Changing a nanobody against a phage coil containing protein

The starting design is a 125-residue nanobody that sits against a helix, a loop and a strand of its target, a coil containing protein from unclassified Caudoviricetes. All structures and binding outcomes here are computed, not measured.

Target sequence: MSNITIKEEFLAGTSFKAAITEARDLSRRMSVAYVEFQFNGVTCNIGQDADLFLAEEDYRDGATRITYA

Starting design: QVQLVESGGGSVQAGGSLRLSCAASGKTFSRYERGWFRQAPGKEREGVAALTSNGGSTYYADSVKGRFTVSLDNAKNTVYLQMNSLKPEDTALYYCAAGSPGLAELLSVEFVNYWGQGTQVTVSA

Here is the predicted structure of the unmutated complex.
Amino acid sequence: MSNITIKEEFLAGTSFKAAITEARDLSRRMSVAYVEFQFNGVTCNIGQDADLFLAEEDYRDGATRITYA
Amino acid sequence: QVQLVESGGGSVQAGGSLRLSCAASGKTFSRYERGWFRQAPGKEREGVAALTSNGGSTYYADSVKGRFTVSLDNAKNTVYLQMNSLKPEDTALYYCAAGSPGLAELLSVEFVNYWGQGTQVTVSA
Repeated sequence: MSNITIKEEFLAGTSFKAAITEARDLSRRMSVAYVEFQFNGVTCNIGQDADLFLAEEDYRDGATRITYA
Repeated sequence: QVQLVESGGGSVQAGGSLRLSCAASGKTFSRYERGWFRQAPGKEREGVAALTSNGGSTYYADSVKGRFTVSLDNAKNTVYLQMNSLKPEDTALYYCAAGSPGLAELLSVEFVNYWGQGTQVTVSA
């Protein structure tokens, strides 16, 4: 697995669930450690085996940064 | 709402001890790594001590090894930092943190999902 992070930007109207799902899939396709994106001011870093359930829970619970590998 | 609330900060002379507590509410943190970070004026926030979600492994910054002990009471959803042999360079705002796997081993802010508001520790010579 590469130690590289790809930065991504999602179209307006994208749901958080859709964003983290695409980020995980992109991290797998590109074999990178993380896909990084901003979502409503929250910095997200999502990797190939990220726990998307916890990521979504953290978003709902007001986490200021969401990182899952 | 989810809150991490630190307590136990204060002023102490060099050589003294303090015990910090961080009570969490609004969610169960049993699947999260927990720890302490600190920030002195003009410096970056740095990791101090942390433990894995089950408390099985603990990690410390080199500057505090042997003097500080992190511990966890999962039943109370509370993490502690016992600080002994305090030095003036330990003066900082101490933050409770909860985050994803990697937080404890790397002591890195990148893995912190939730922060407390901080409690001041001041160590005078």

Numbering is sequential along each chain, with no antibody scheme. In the binder's CDR1 loop, Lys27 forms salt bridges with the target helix's Glu57, Asp58 and Asp61. The binder's CDR3 loop reaches that helix too, and follows the target from Ala63 to Tyr68.

Q: Binder Val109, in CDR3, only grazes target Arg65. Tighter or looser predicted binding after Val109Asp?

A: Neither, really, so valine stays. Aspartate also just brushes Arg65, apparently too peripheral to profit from the opposite charge.

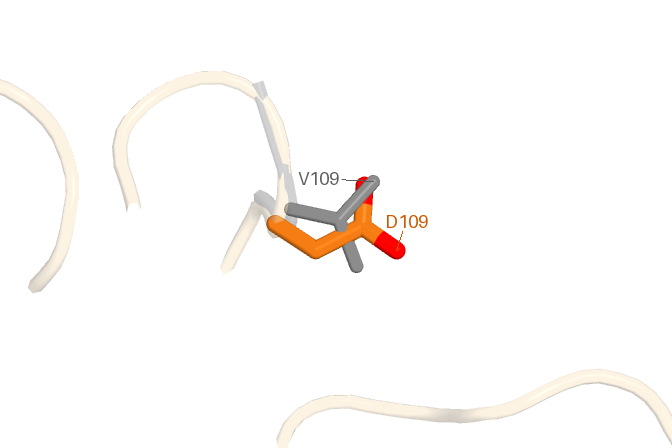
Val109Asp, with the old side chain gray and the new one orange; target residues, otherwise blue, are too distant to be drawn. Only one of the repeated predictions is pictured each time, with dashes for its possible hydrogen bonds; some don't hold up in repeat predictions, and the text doesn't count them.

Q: In CDR1, Arg31 forms a salt bridge with target Asp51 and rests on Leu54, while binder Tyr32 touches and hydrogen-bonds to target Asp58. Would the binder be expected to bind better or worse after Arg31Lys/Tyr32His?

A: Better, and this becomes the working design. Lys31 keeps only the Leu54 contact, while His32 hydrogen-bonds to both target Asp58 and Tyr68. Binder Asn113 trades its Asp58 bond and its packing against target Arg65 for a bond to Arg65's backbone. Histidine's bridging of helix and strand may help, but neither change is tested alone.

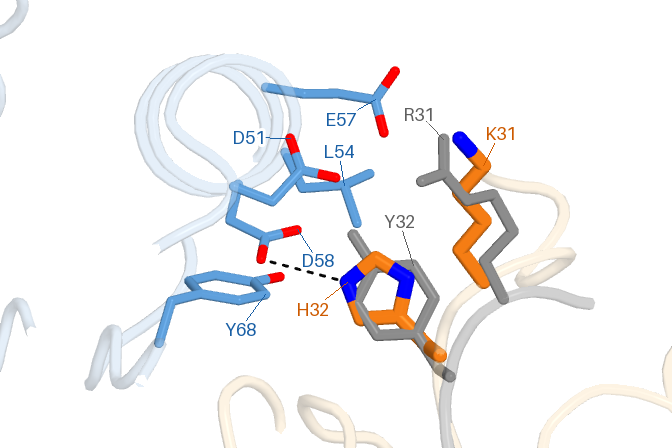
Arg31Lys/Tyr32His with target Asp51, Leu54, Asp58 and Tyr68.

Q: Binder Asn113, in CDR3, hydrogen-bonds to the target backbone at Thr64 and Arg65. In the model, does Asn113His tighten or loosen the complex?

A: It tightens the modelled complex greatly and is carried forward. His113 still holds Thr64, bonds to target Asp58 and the Thr67 backbone, and nestles against Arg65, Ile66 and Tyr68. Its ring probably fills the site while satisfying polar partners on either side.

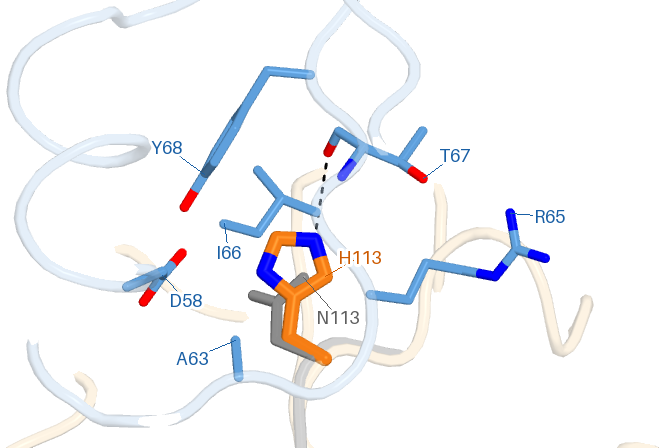
Asn113His with target Asp58 and Arg65 through Tyr68.

Q: In CDR3, Glu110 bonds through its backbone to target Thr67. Binder Tyr114 lies against target Asp58, Asp61 and Ala63, hydrogen-bonding to Asp58. Does Glu110Ile/Tyr114Thr sacrifice predicted binding strength?

A: Yes, a great deal, and the pair is dropped. The model finds no reliable placement for the binder, and this trial alone cannot apportion the blame.

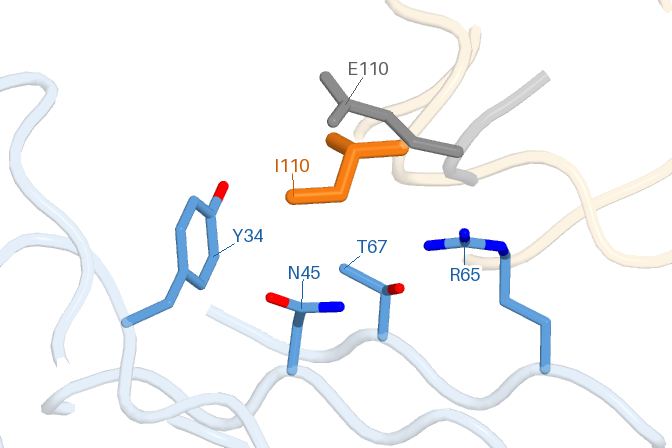
Glu110Ile with target Tyr34, Asn45, Arg65 and Thr67.

Q: Binder His32 hydrogen-bonds to target Asp58 and Tyr68. Is the His32Arg version predicted to be a better binder than the working design?

A: No, they're on par, and histidine stays. Arginine forms salt bridges with target Glu57 and Asp58 and bonds to the Leu54 backbone. However, the Tyr68 bond goes, and binder Lys27 loses its bridge to Asp58, so gains and losses may cancel.

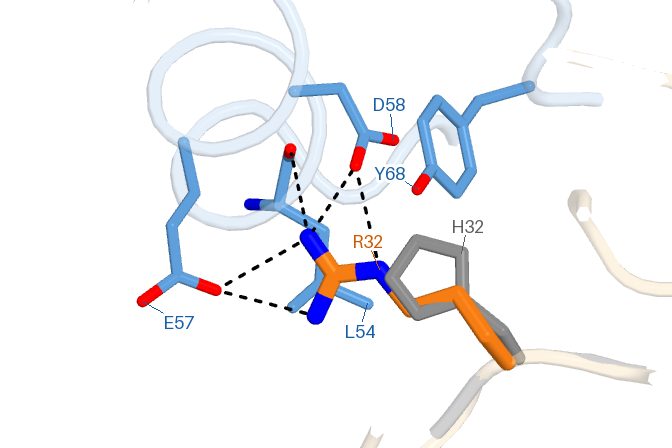
His32Arg with target Leu54, Glu57, Asp58 and Tyr68.

Q: Binder His113 links target Asp58 with the stretch from Thr64 to Tyr68. Tighter or looser binding after His113Val?

A: Much looser, the model predicts, so histidine remains. No dependable pose emerges. Short, branched valine presumably can neither span the site nor replace the ring's hydrogen bonds.

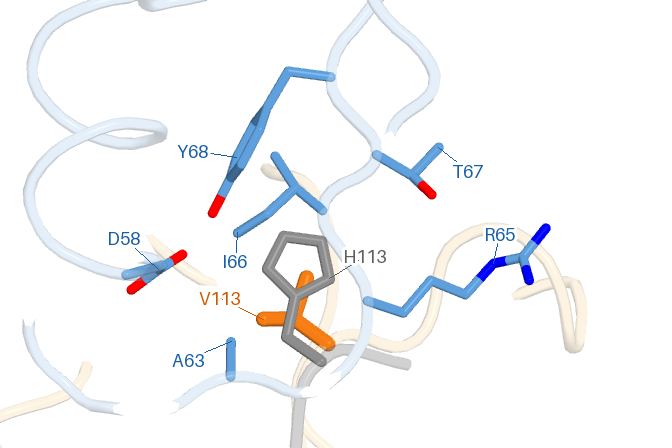
His113Val with target Asp58, Ile66, Thr67 and Tyr68.

Q: Binder His32 leans on target Asp58 and bonds to it and Tyr68. Would the binder bind better or worse after His32Asn?

A: Far worse, by prediction, and the change is discarded. Asn32 makes no lasting contact with the target. Its amide can form hydrogen bonds, but probably falls short of these partners.

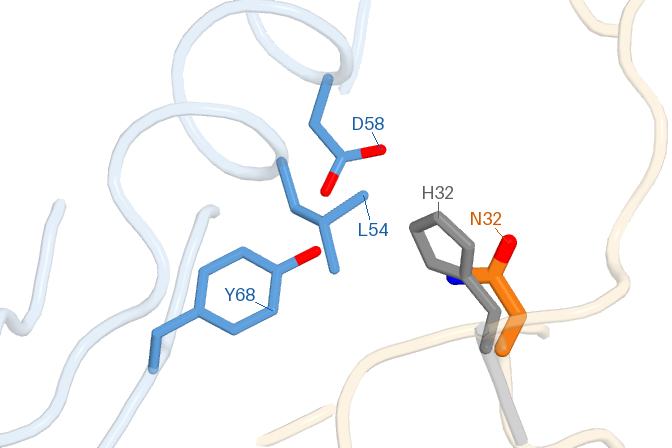
His32Asn with target Leu54, Asp58 and Tyr68.

Q: Binder Phe111, in CDR3, rests on target Thr67. Does Phe111Tyr tighten or loosen the modelled complex?

A: Neither; it is about as tight, and phenylalanine stays. Tyrosine keeps the Thr67 contact and adds a hydrogen bond to target Tyr34, while binder His32 picks up target Leu54. The new bond may only repay the cost of taking a hydroxyl out of water.

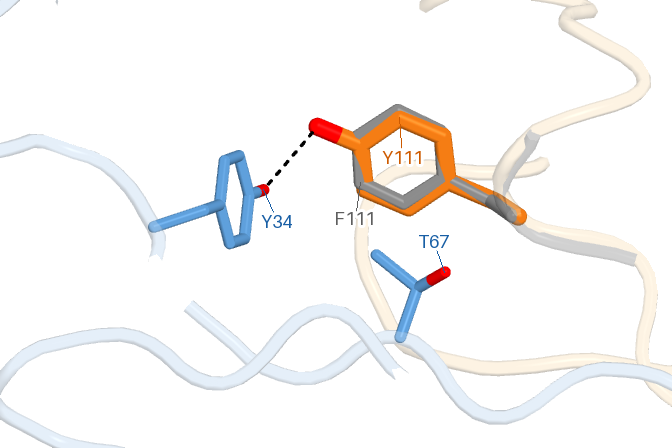
Phe111Tyr with target Tyr34 and Thr67.

Q: Binder Tyr114 covers target Asp58, Asp61 and Ala63, where helix meets loop. Does Tyr114Arg sacrifice binding strength?

A: Yes, predicted strength falls sharply, and tyrosine is retained. The model cannot place this variant with confidence. Although the patch is acidic, a flexible, positive side chain seems a poor substitute for the ring's packing surface.

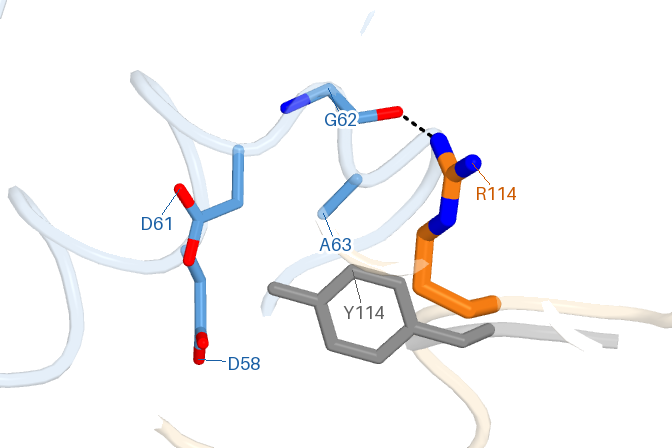
Tyr114Arg with target Asp58, Asp61, Gly62 and Ala63.

Q: The ring of binder His113 bonds to target Asp58 and the Thr67 backbone. Is the His113Phe version a better binder than the working design?

A: No, it's predicted to be a much poorer one and is set aside. Phenylalanine packs widely, from target Asp58 to Tyr68, and preserves the backbone bonds to Thr64. Both side-chain hydrogen bonds vanish, though, suggesting that filling this site is not enough.

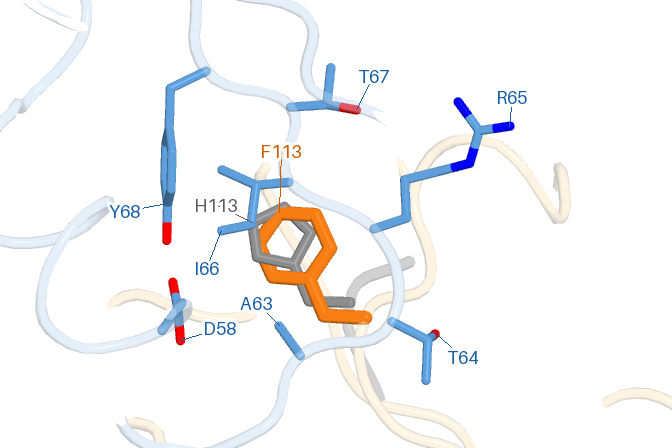
His113Phe with target Asp58 and Ala63 through Tyr68.

Q: Binder Tyr114 sits against target Asp58, Asp61 and Ala63. Tighter or looser predicted binding after Tyr114Glu?

A: Far looser, so the working design stands. There is no trustworthy pose to inspect, but repulsion between glutamate and the two aspartates is a plausible cause.

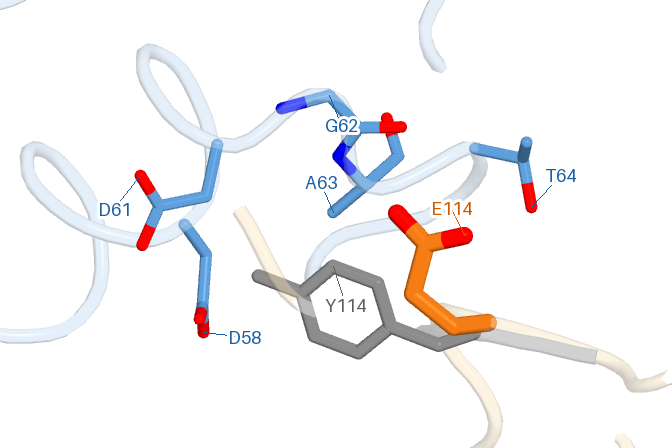
Tyr114Glu laid onto the earlier design's pose, with target Asp58 and Asp61 through Thr64.

Q: Binder Tyr114 both packs against this patch and hydrogen-bonds to target Asp58. Would the binder bind better or worse after Tyr114Met?

A: Neither, predicted binding is similar, and tyrosine stays. Methionine touches target Asp61 and Ala63 but leaves Asp58. Binder His113 gains packing on target Thr67 and loses a bond to Thr64. A sizeable nonpolar side chain appears to suffice here, even without a ring.

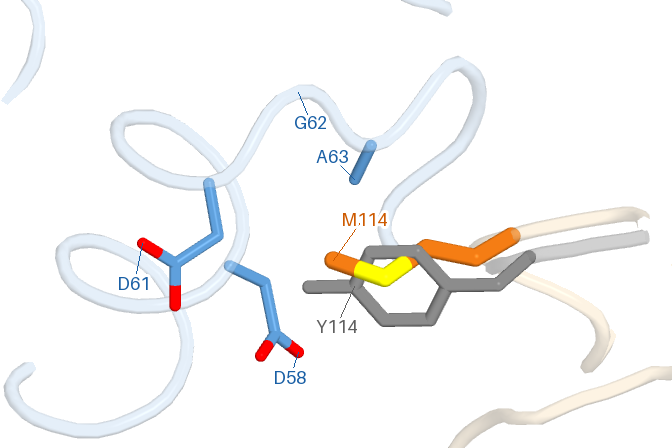
Tyr114Met with target Asp58, Asp61, Gly62 and Ala63.

Q: Binder Tyr114 meets the target helix at Asp58 and Asp61. In the model, does Tyr114Asp tighten or loosen the complex?

A: It loosens the modelled complex severely and is rejected. The binder's position becomes uncertain. Aspartate probably combines two problems: little packing surface, and a negative charge beside an acidic helix.

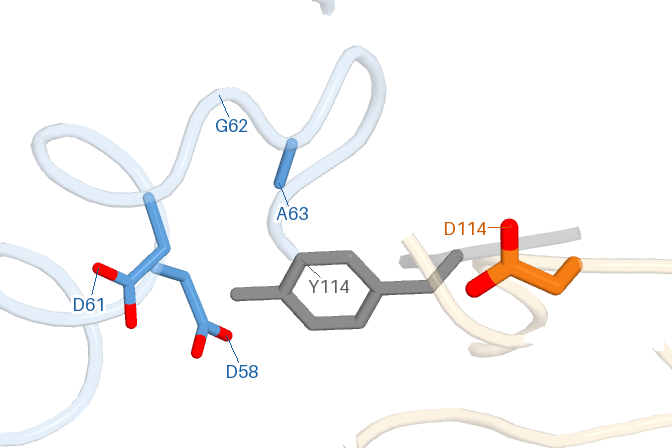
Tyr114Asp with target Asp58, Asp61, Gly62 and Ala63.

Q: Binder Tyr114 reaches from target Asp58 across to Ala63. Does Tyr114Thr alone sacrifice predicted binding strength?

A: Yes, heavily, so it is not kept. No convincing pose appears, perhaps because threonine is too small to cover the patch. This change is enough to account for the Glu110Ile/Tyr114Thr result, leaving the effect of Glu110Ile unknown.

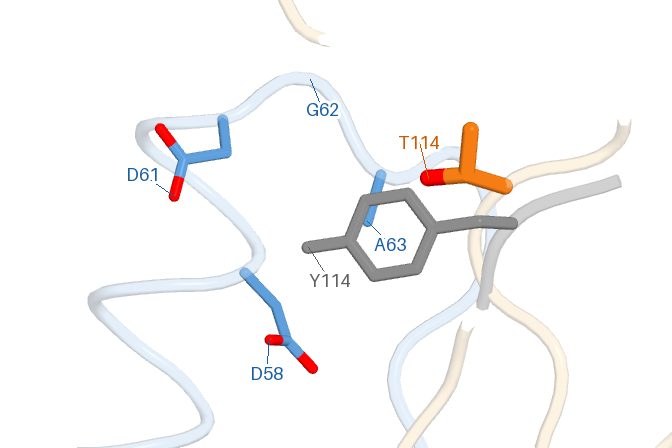
Tyr114Thr with target Asp58, Asp61, Gly62 and Ala63.

Q: Binder Tyr114 offers target Asp58 a hydrogen bond as well as packing. Is the Tyr114Phe version a better binder than the working design?

A: Yes, it's the better binder in the model and becomes the working design. Phenylalanine gives up the bond but contacts target Gly62 along with Asp58, Asp61 and Ala63, and binder His113 settles against target Thr67. As with methionine, nonpolar packing seems to matter more than the hydroxyl.

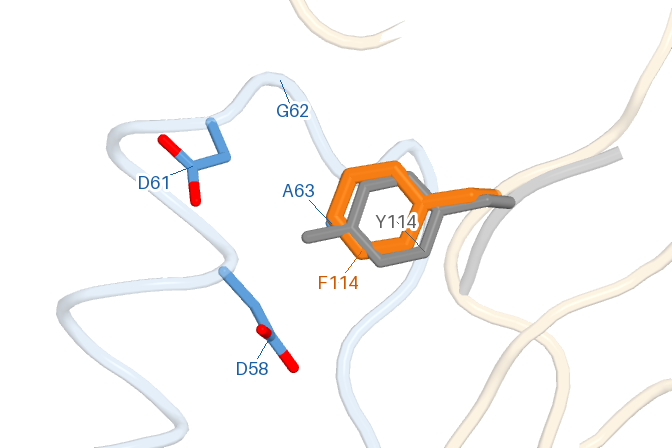
Tyr114Phe with target Asp58, Asp61, Gly62 and Ala63.

Q: Binder Phe114 now lies across target Asp58 and Asp61 through Ala63. Tighter or looser predicted binding after Phe114Asn?

A: Much looser, and phenylalanine stays. Asparagine merely skims Asp61, Gly62 and Ala63, and binder His113 stops packing against target Thr67. A small polar side chain apparently leaves too much uncovered.

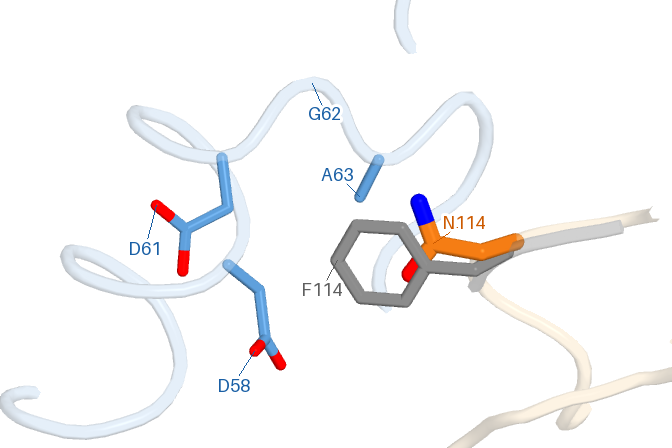
Phe114Asn with target Asp58, Asp61, Gly62 and Ala63.

Q: In CDR3, Val112 hardly reaches target Arg65, while binder Phe114 covers the junction of helix and loop. Would the binder bind better or worse after Val112Tyr/Phe114His?

A: Far worse, the prediction says, and neither change is kept. The model yields no reliable contacts to explain it. Histidine may be too polar here, or tyrosine too bulky at 112; the trial cannot separate them.

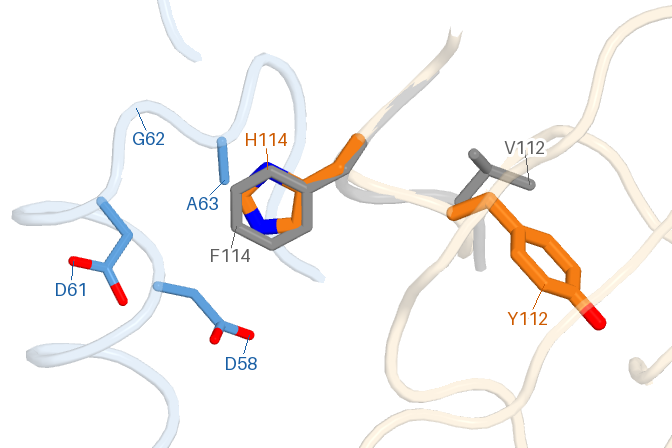
Val112Tyr/Phe114His laid onto the earlier design's pose, with target Asp58, Asp61, Gly62 and Ala63.

The best design overall carries Arg31Lys/Tyr32His/Asn113His/Tyr114Phe. It is predicted to bind far better than the starting design, with a confidently modelled interface.

Final design: QVQLVESGGGSVQAGGSLRLSCAASGKTFSKHERGWFRQAPGKEREGVAALTSNGGSTYYADSVKGRFTVSLDNAKNTVYLQMNSLKPEDTALYYCAAGSPGLAELLSVEFVHFWGQGTQVTVSA

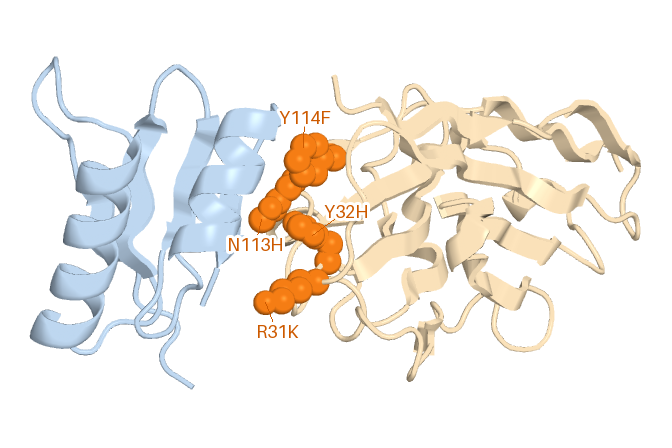
The final complex, with the target pale blue, the binder pale orange and side chains that differ from the start as orange spheres.

The predictions favor a binder that gathers around target Asp58 while holding the neighboring loop and strand, chiefly through binder positions 32, 113 and 114. Position 32 wants a hydrogen-bond donor long enough to reach Asp58: histidine or arginine serves, whereas asparagine does not. Position 113 favors histidine, which combines packing with hydrogen bonds, well above asparagine, valine or phenylalanine. Position 114 wants a large, mostly nonpolar side chain, with phenylalanine ahead of tyrosine and methionine.

Around that core, binder Lys27 pairs with the acidic helix, and binder Ser100, Pro101, Glu110 and Phe111 line the target's strand. Adding a charge at 109 or a hydroxyl at 111 brings no predicted gain. The changes the predictions count against most consistently put small polar or charged side chains at 114, even a positive one that seems to match the target's acids.